Researcher: The starting design is an 88-residue minibinder against an NlpE C-terminal OB domain-containing protein from Agarivorans.

Target: MIKLSATAMLIGSVLSLTACGEKPKVYSGRFIFGHEVREFIPCGRSALWWQADQDRVADLIEFYQLNTTEPYQAIYVQAEAKLLPAATDGYAQDYPAVLRLDKILDWQQAVPDSCNAPSS

Starting binder: SRKARMRAGRAAVKAMSREEQRALKEEVGRVLAPMGEDALRRARARRRGESPSSASSSAPAGLSPAERKVVFVLLQLYWLLEQQLEQQ

Structure prediction before any mutation:
């Protein structure tokens, strides 16, 4: 839990002229990785393009590669992430926003029933 | 095992020059391109509310089990190359 004083909120507002919603949030969803495909599908919501620094996702990608059995198979991931504006070029521009994964909190091969979204 | 293969692949990629890494990434990407296009086509259809099928798998249709394993190995290699080149 982050304590925010009135002064900190005012300073944050002035410094964040275009990004006042950059606080990290926890996202749970389906994670897909492949050639030109980086999808994160929050439970019950539309797919997003994910991005991350290599060191933040190295272990997750290793797990994904070792434990999936089909190309582009989804696994379940929980991550601390920030929602960014949609990309302006590349394959990522086909998504409504970019999800920057800052810290991977948990993963598992099976997607829970509570997260199976009608995202077909 | 896949774990041992992944560790060996990581080491092999690090030993390559940047020129070799780029050339191999390009070649592997060329082999994978049809698969990536299919996946993107499905993602775009989902965003538009189109559902070409209720299938839970996004794997390309028509691949044999052996072909799917080759695709997995190539995807692992492509990722390792991309990671190495991004460390610049």
């Amino acid at each position: 839990m982050i304590k925010l004083s009135a002064t900190a909120m005012l300073i944050g507002s002035v410094l964040s002229l275009t990004a006042c919603g950059e606080k990290p949030k926890v996202y749970s969803g389906r994670f897909i990785f492949g050639h030109e495909v980086r999808e994160f599908i929050p439970c019950g919501r539309s797919a997003l393009w994910w991005q991350a620094d290599q060191d933040r996702v190295a272990d997750l990608i290793e797990f994904y590669q070792l434990n999936t059995t089909e190309p582009y198979q989804a696994i379940y991931v929980q991550a601390e992430a920030k929602l960014l504006p949609a990309a302006t070029d590349g394959y990522a521009q086909d998504y409504p926003a970019v999800l920057r994964l800052d810290k991977i909190l948990d993963w598992q091969q099976a997607v829970p029933d509570s997260c199976n979204a009608p995202s077909s | 095992s896949r774990k041992a293969r992944m560790r060996a692949g990581r080491a092999a990629v690090k030993a390559m020059s940047r020129e070799e890494q780029r050339a191999l990434k390009e070649e592997v990407g060329r082999v994978l391109a049809p698969m990536g296009e299919d996946a993107l086509r499905r993602a775009r259809a989902r965003r538009r509310g189109e559902s070409p099928s209720s299938a839970s798998s996004s794997a390309p249709a028509g691949l044999s089990p052996a072909e799917r394993k080759v695709v997995f190995v190539l995807l692992q290699l492509y990722w390792l190359l991309e990671q190495q080149l991004e460390q610049q």

How does it sit?

Modeller: It has no reliable placement on the target. Every structure and outcome here is computed, and none is measured.

Researcher: The first round tries L32S, in the binder's second helix.

Modeller: With no settled pose, L32 has no contacts to assign. The edit is predicted to be deleterious. The binder remains unplaced, so contacts offer no explanation.

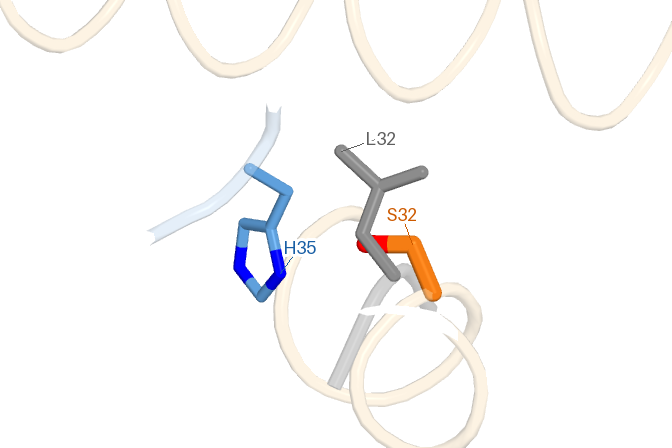
L32S near target H35, with the old side chain gray, the new one orange and target residues blue. These views use one predicted model apiece and draw its polar contacts as dashes; the text counts only contacts that most of the models share.

Researcher: What about R2Q, in the first helix?

Modeller: R2 likewise has no known partner. This comes out ahead in the prediction and becomes the current lead. The binder now docks, with Q2 hydrogen bonding to the backbone of target Q65, L66 and T68 and resting against L66. A neutral amide probably suits that backbone better than a long, charged arginine.

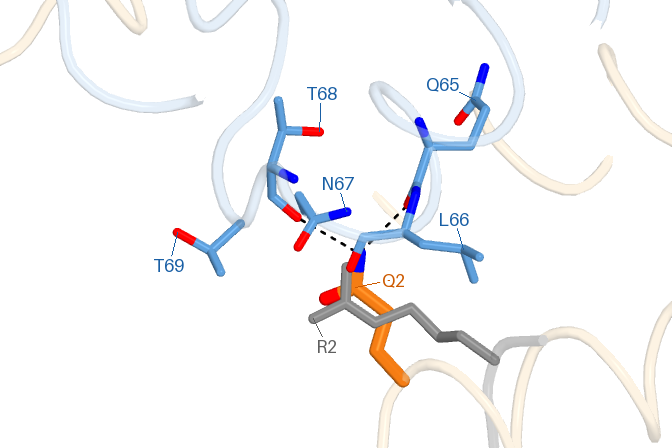
R2Q with target Q65, L66 and T68.

Researcher: And E27F with L75I?

Modeller: E27 has no lasting contact, while L75, in the third helix, lies against target G34, H35, P71 and Y72. The pair is predicted to be strongly deleterious, and the pose becomes uncertain. Branched isoleucine may fit poorly, but E27F could equally be responsible.

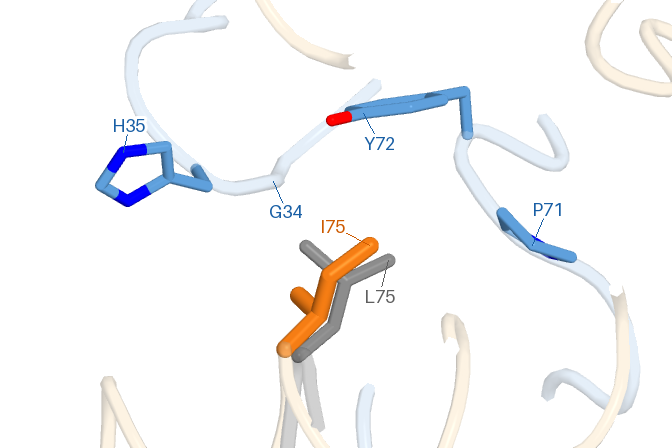
L75I with target G34, H35, P71 and Y72.

Researcher: What does A33S do?

Modeller: A33, in the second helix, only brushes target H35. Serine is predicted to strengthen binding and is kept. Its hydroxyl hydrogen bonds to target E36, which seems to outweigh a lost bond between binder E86 and target Q54.

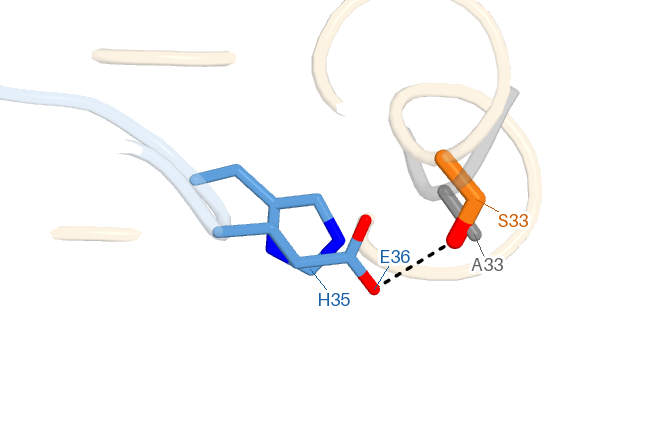
A33S with target H35 and E36.

Researcher: One turn along, G36I?

Modeller: The glycine grazes target H35, E36, V37 and Y72. Isoleucine comes out behind in the prediction. It gains contact with target Y72, but binder S33 loses its hydrogen bond and binder L75 leaves target G34. The bulk probably disturbs a close approach.

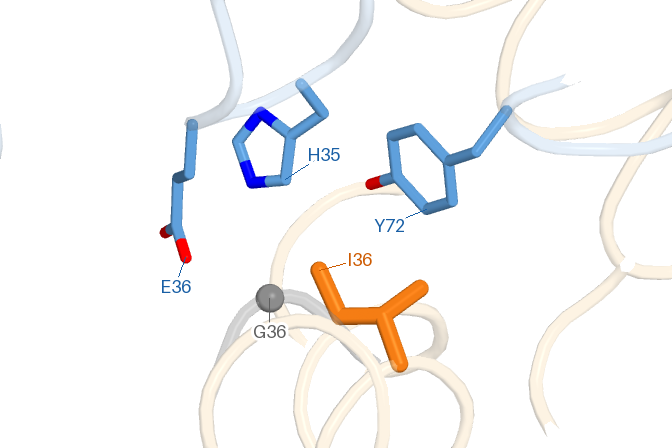
G36I with target H35, E36 and Y72, the old binder overlaid on the new pose.

Researcher: Take R46A, Q76E and E86S together.

Modeller: R46, in the second helix, forms a salt bridge with target E39. In the third, Q76 hydrogen bonds to the backbone of target Q65, and E86 skims target Q54. Predicted binding is much weaker. Both bonds vanish, the pose moves, and binder Q2 slides from target Q65 and L66 toward E62. Losing two polar anchors is a plausible cause, though their shares are unknown.

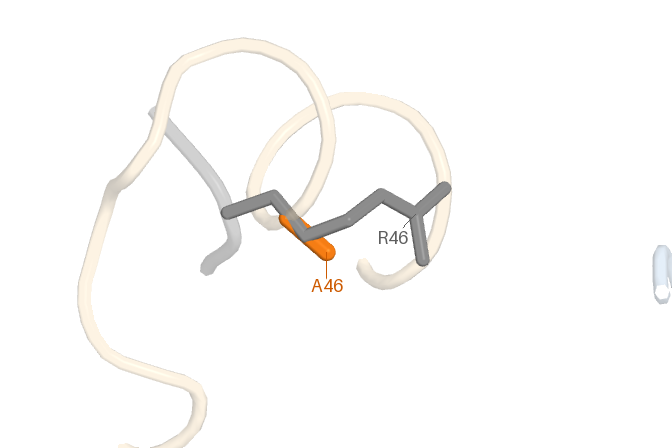
R46A, with the old binder overlaid on the new pose and no target residue near enough to draw.

Researcher: Suppose Q2R and S33A restore the starting residues, alongside L75K.

Modeller: Q2 holds the target backbone around L66, S33 bonds to target E36, and L75 covers the patch by target G34. The combination falls far behind in the prediction, with no dependable pose. The starting design lacked one too, so lysine cannot be singled out.

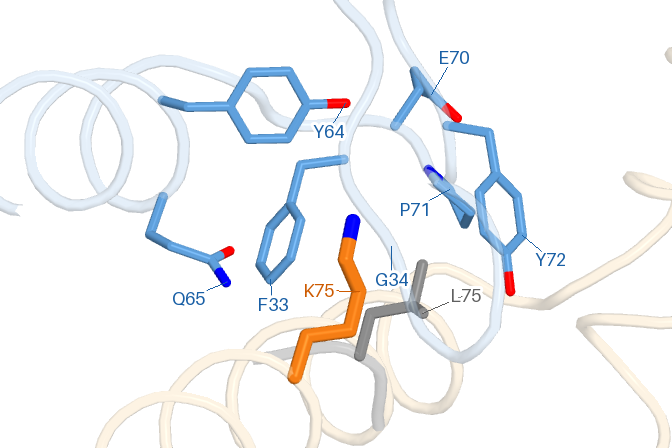
L75K with target F33, G34, P71 and Y72.

Researcher: How about R46W alone?

Modeller: That replaces the arginine paired with target E39, and it is predicted to be deleterious. Tryptophan leans on target R30 and A117, which apparently cannot make up for the charge pair.

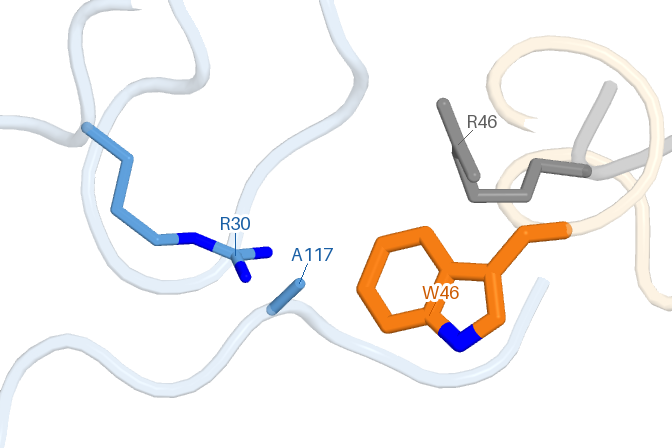
R46W with target R30 and A117, the old binder overlaid on the new pose.

Researcher: And R46Y with A43L?

Modeller: R46 has that salt bridge, and A43 sits against target Y95. These are predicted to weaken binding greatly. Binder Y46 finds no stable partner, L43 meets target V37 and Y72, and the binder shifts. Its R47 takes over target E39, but its Q2 loses target Q65 and L66. Either edit could drive the movement.

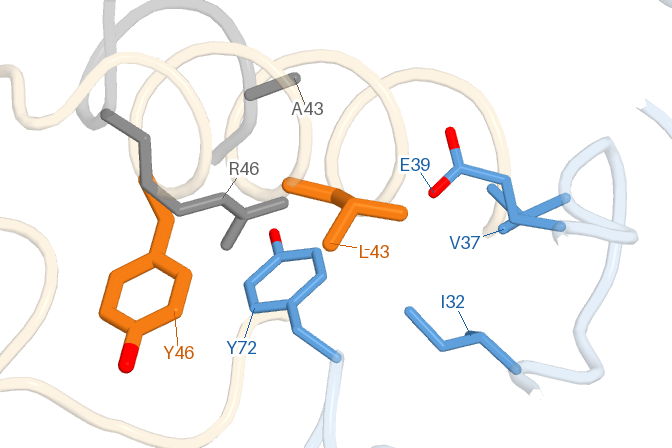
R46Y and A43L with target V37, E39 and Y72, the old binder overlaid on the new pose.

Researcher: What happens with M6V and F72Y?

Modeller: M6, in the first helix, rests on target Q65 and L66. F72, in the third, lines the target loop from T68 to P71. The prediction puts the pair far behind, without a trustworthy placement. Valine's shorter reach or tyrosine's added hydroxyl might be at fault.

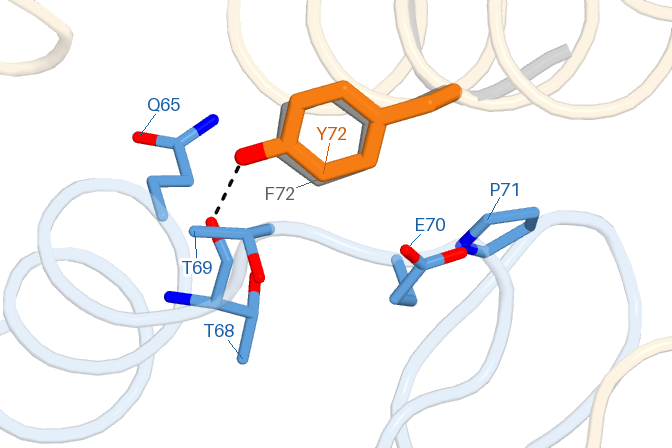
F72Y with target T68, T69, E70 and P71.

Researcher: Consider Q2H with Y78Q.

Modeller: Q2 makes its backbone bonds around target L66, and Y78, in the third helix, touches target H35. The predicted effect is strongly deleterious, and docking becomes unreliable. Histidine may not reproduce the amide's geometry, while glutamine gives up an aromatic face.

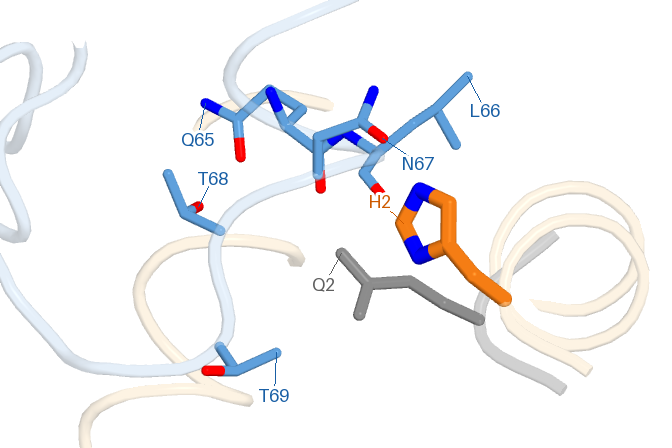
Q2H with target Q65, L66 and T68, the variant overlaid on the earlier pose.

Researcher: What of M6L and L75W?

Modeller: M6 contacts target Q65 and L66, and L75 contacts target G34, H35, P71 and Y72. Together they are predicted to be beneficial, giving the current lead. L6 keeps methionine's partners, W75 spreads over target F33, G34 and H35, and binder Q76 adds a hydrogen bond to target Q65. A broad ring plausibly suits the exposed surface at a glycine, though the credit is shared.

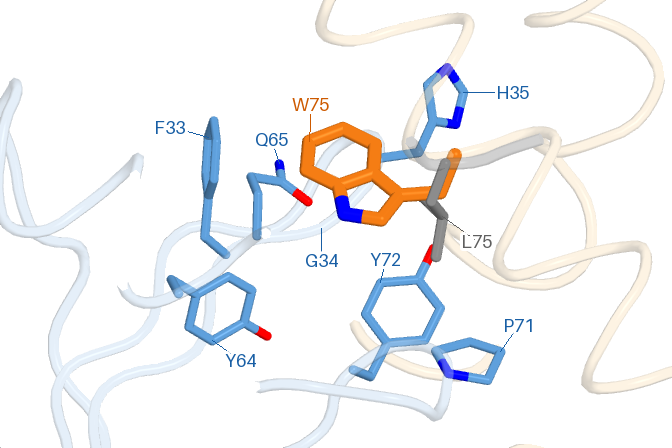
L75W with target F33, G34 and H35.

Researcher: Next, L32Q with R46K.

Modeller: L32 lies against target H35, and R46 pairs with target E39. This comes out far behind in the prediction. Binder Q32 still meets H35, but K46 merely grazes target P118, and binder Q2 loses its bonds to target Q65 and L66. Positive charge alone may not replace arginine's reach, although L32Q could contribute.

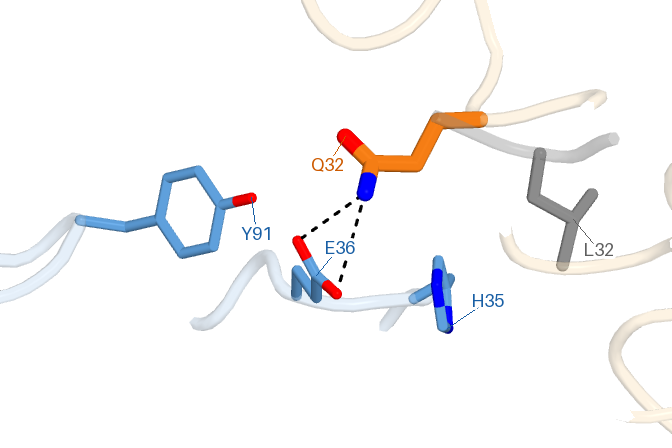
L32Q with target H35, E36 and Y91.

Researcher: And K3M with Q76H?

Modeller: K3, in the first helix, touches target L66, and Q76 hydrogen bonds twice to target Q65. Binding is predicted to weaken sharply. Yet both replacements keep those interactions, and binder W75 gains a bond to Q65. The contacts leave this unexplained.

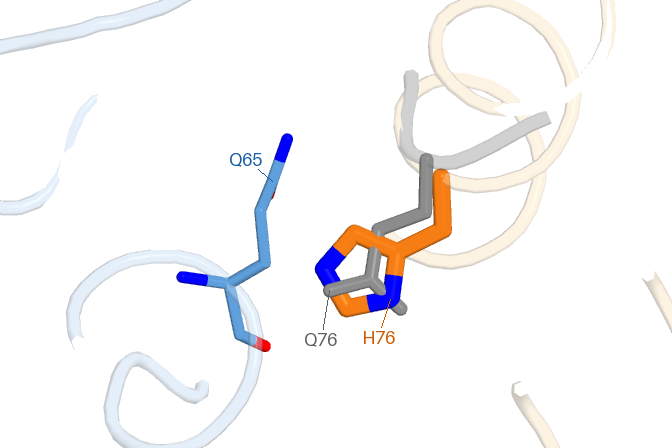
Q76H with target Q65.

Researcher: What about A55V and S58L, in the binder's loop?

Modeller: Neither old residue engages the target consistently. The pair comes out ahead in the prediction and is carried forward. L58 reaches target Y72 and binder P60 meets target P71, while V55 has no regular partner yet. Binder L40 and R68 lose touch with target Y95 and P71, respectively. The loop's new nonpolar contact may be what helps.

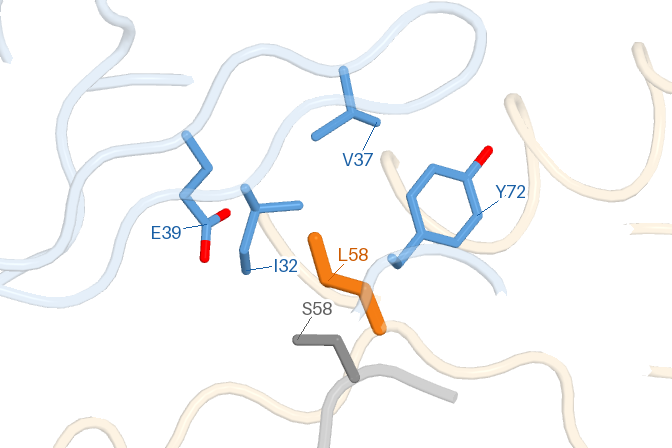
S58L with target I32, V37, E39 and Y72.

Researcher: How does Q76D fare?

Modeller: Q76 has its two hydrogen bonds to target Q65. Aspartate is predicted to be highly deleterious. It hardly reaches Q65, binder W79 loses that residue too, and binder R10 loses a salt bridge to target E62. Aspartate is shorter and cannot donate a hydrogen bond, which likely matters here.

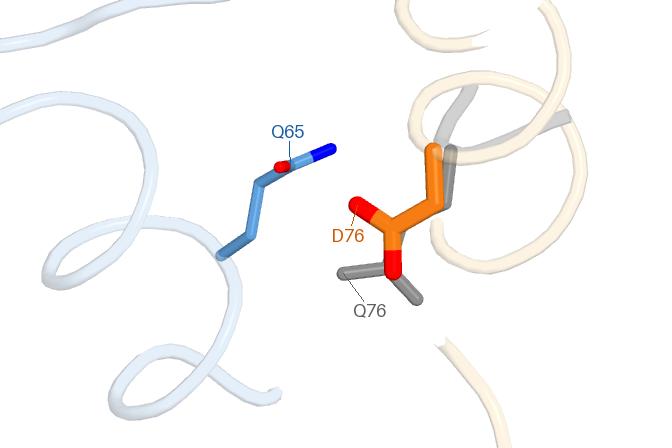
Q76D with target Q65.

Researcher: Take S33D, L40K and F72Q.

Modeller: By now S33 only skims target H35 and E36. L40, in the second helix, contacts target V37 and Y91, and F72 lines target T68 to P71. The trio is predicted to strengthen binding and becomes the current lead. D33 hydrogen bonds to target H35, despite the like charge of target E36 nearby. K40 forms a salt bridge with E36, perhaps offsetting that repulsion, and stays against Y91. Q72 keeps to the target loop and bonds to T68. Binder R47 also engages target D94 and Y95, while binder Q2 loses two backbone bonds. Better polar pairing is a likely reason, but no edit is isolated.

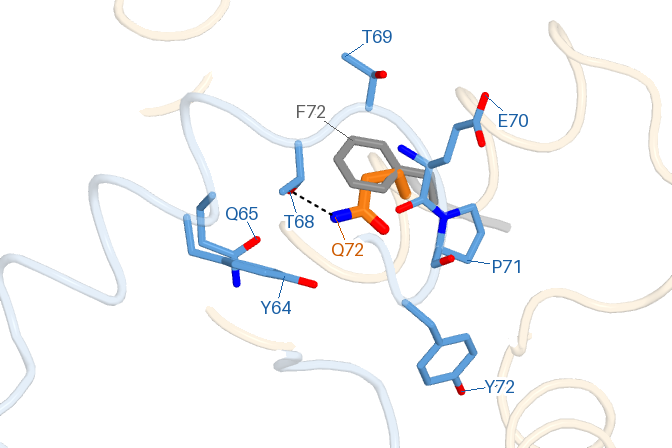
F72Q with target T68, T69, E70 and P71.

Researcher: What does W75E do?

Modeller: W75 covers target F33, G34 and H35 and hydrogen bonds to the F33 backbone. Glutamate lands far behind in the prediction, with no convincing pose. It probably fails by removing both the ring and the donor while putting charge into a close-packed site.

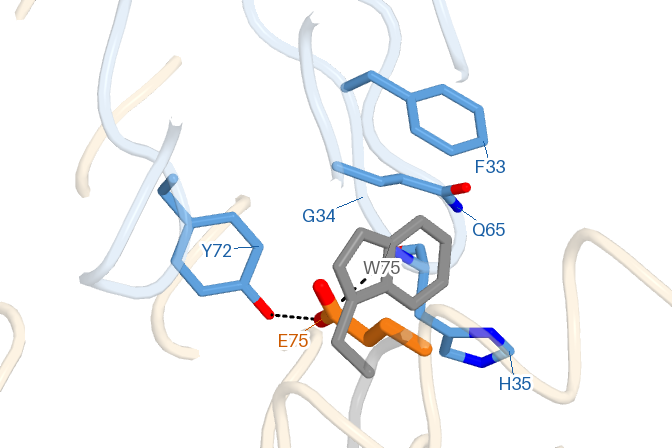
W75E with target F33, G34 and H35.

Researcher: And L32R with G36T?

Modeller: L32 rests on target H35, and G36 lightly touches target H35 and Y72. The two are predicted to weaken binding severely, and the placement is again uncertain. Crowding at binder position 36 would fit the isoleucine result, but arginine may also be responsible.

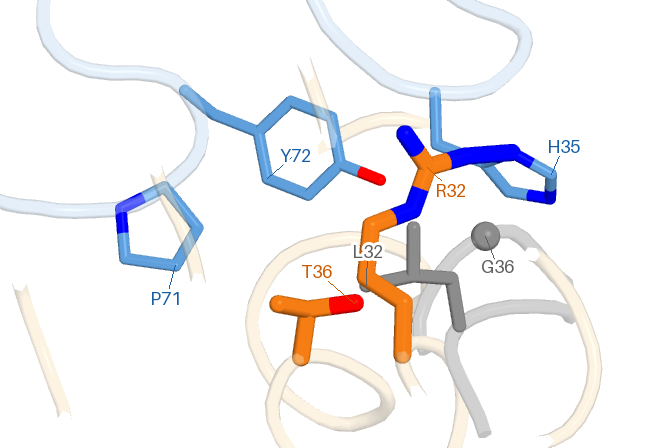
L32R and G36T with target H35, P71 and Y72.

Researcher: Which design is best overall?

Modeller: The current lead, carrying R2Q, M6L, S33D, L40K, A55V, S58L, F72Q and L75W. It comes out far ahead of the start in the prediction, with a confidently modelled interface.

Final binder: SQKARLRAGRAAVKAMSREEQRALKEEVGRVLDPMGEDAKRRARARRRGESPSSVSSLAPAGLSPAERKVVQVLWQLYWLLEQQLEQQ

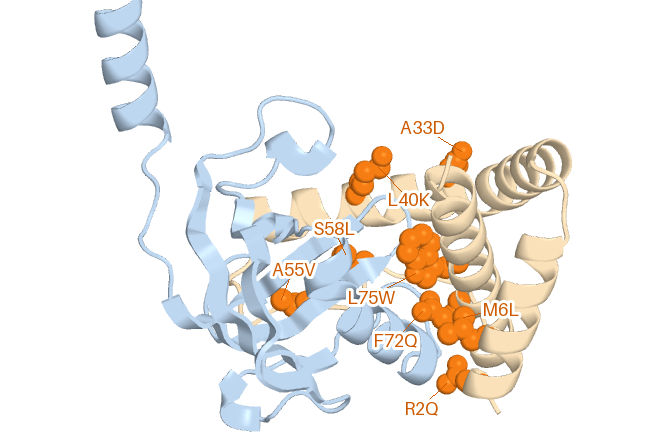
The final complex, target pale blue and binder pale orange, with side chains that differ from the start as orange spheres.

Researcher: So what does this target want from a binder?

Modeller: The predictions favor amides along the target's Q65 to T68 stretch: binder Q2 and Q76 for the backbone, and Q72 for T68. They also favor aromatic cover, with binder W75 over target F33 to H35, Y78 on H35, and W79 on F33, I61 and Q65. Binder leucines at 6, 32 and 58 meet target L66, H35 and Y72, respectively, and binder D33 bonds to H35.

The target's acidic residues suit long, positive side chains: binder K40 for E36, R46 and R47 for E39, and R44 and R47 for D94. Several of these preferences rest on grouped edits or modelled contacts alone. The single edits argue most directly against arginine at binder position 2, serine at 32, bulk at 36, trading R46 for a large ring, and acidic residues at 75 or 76.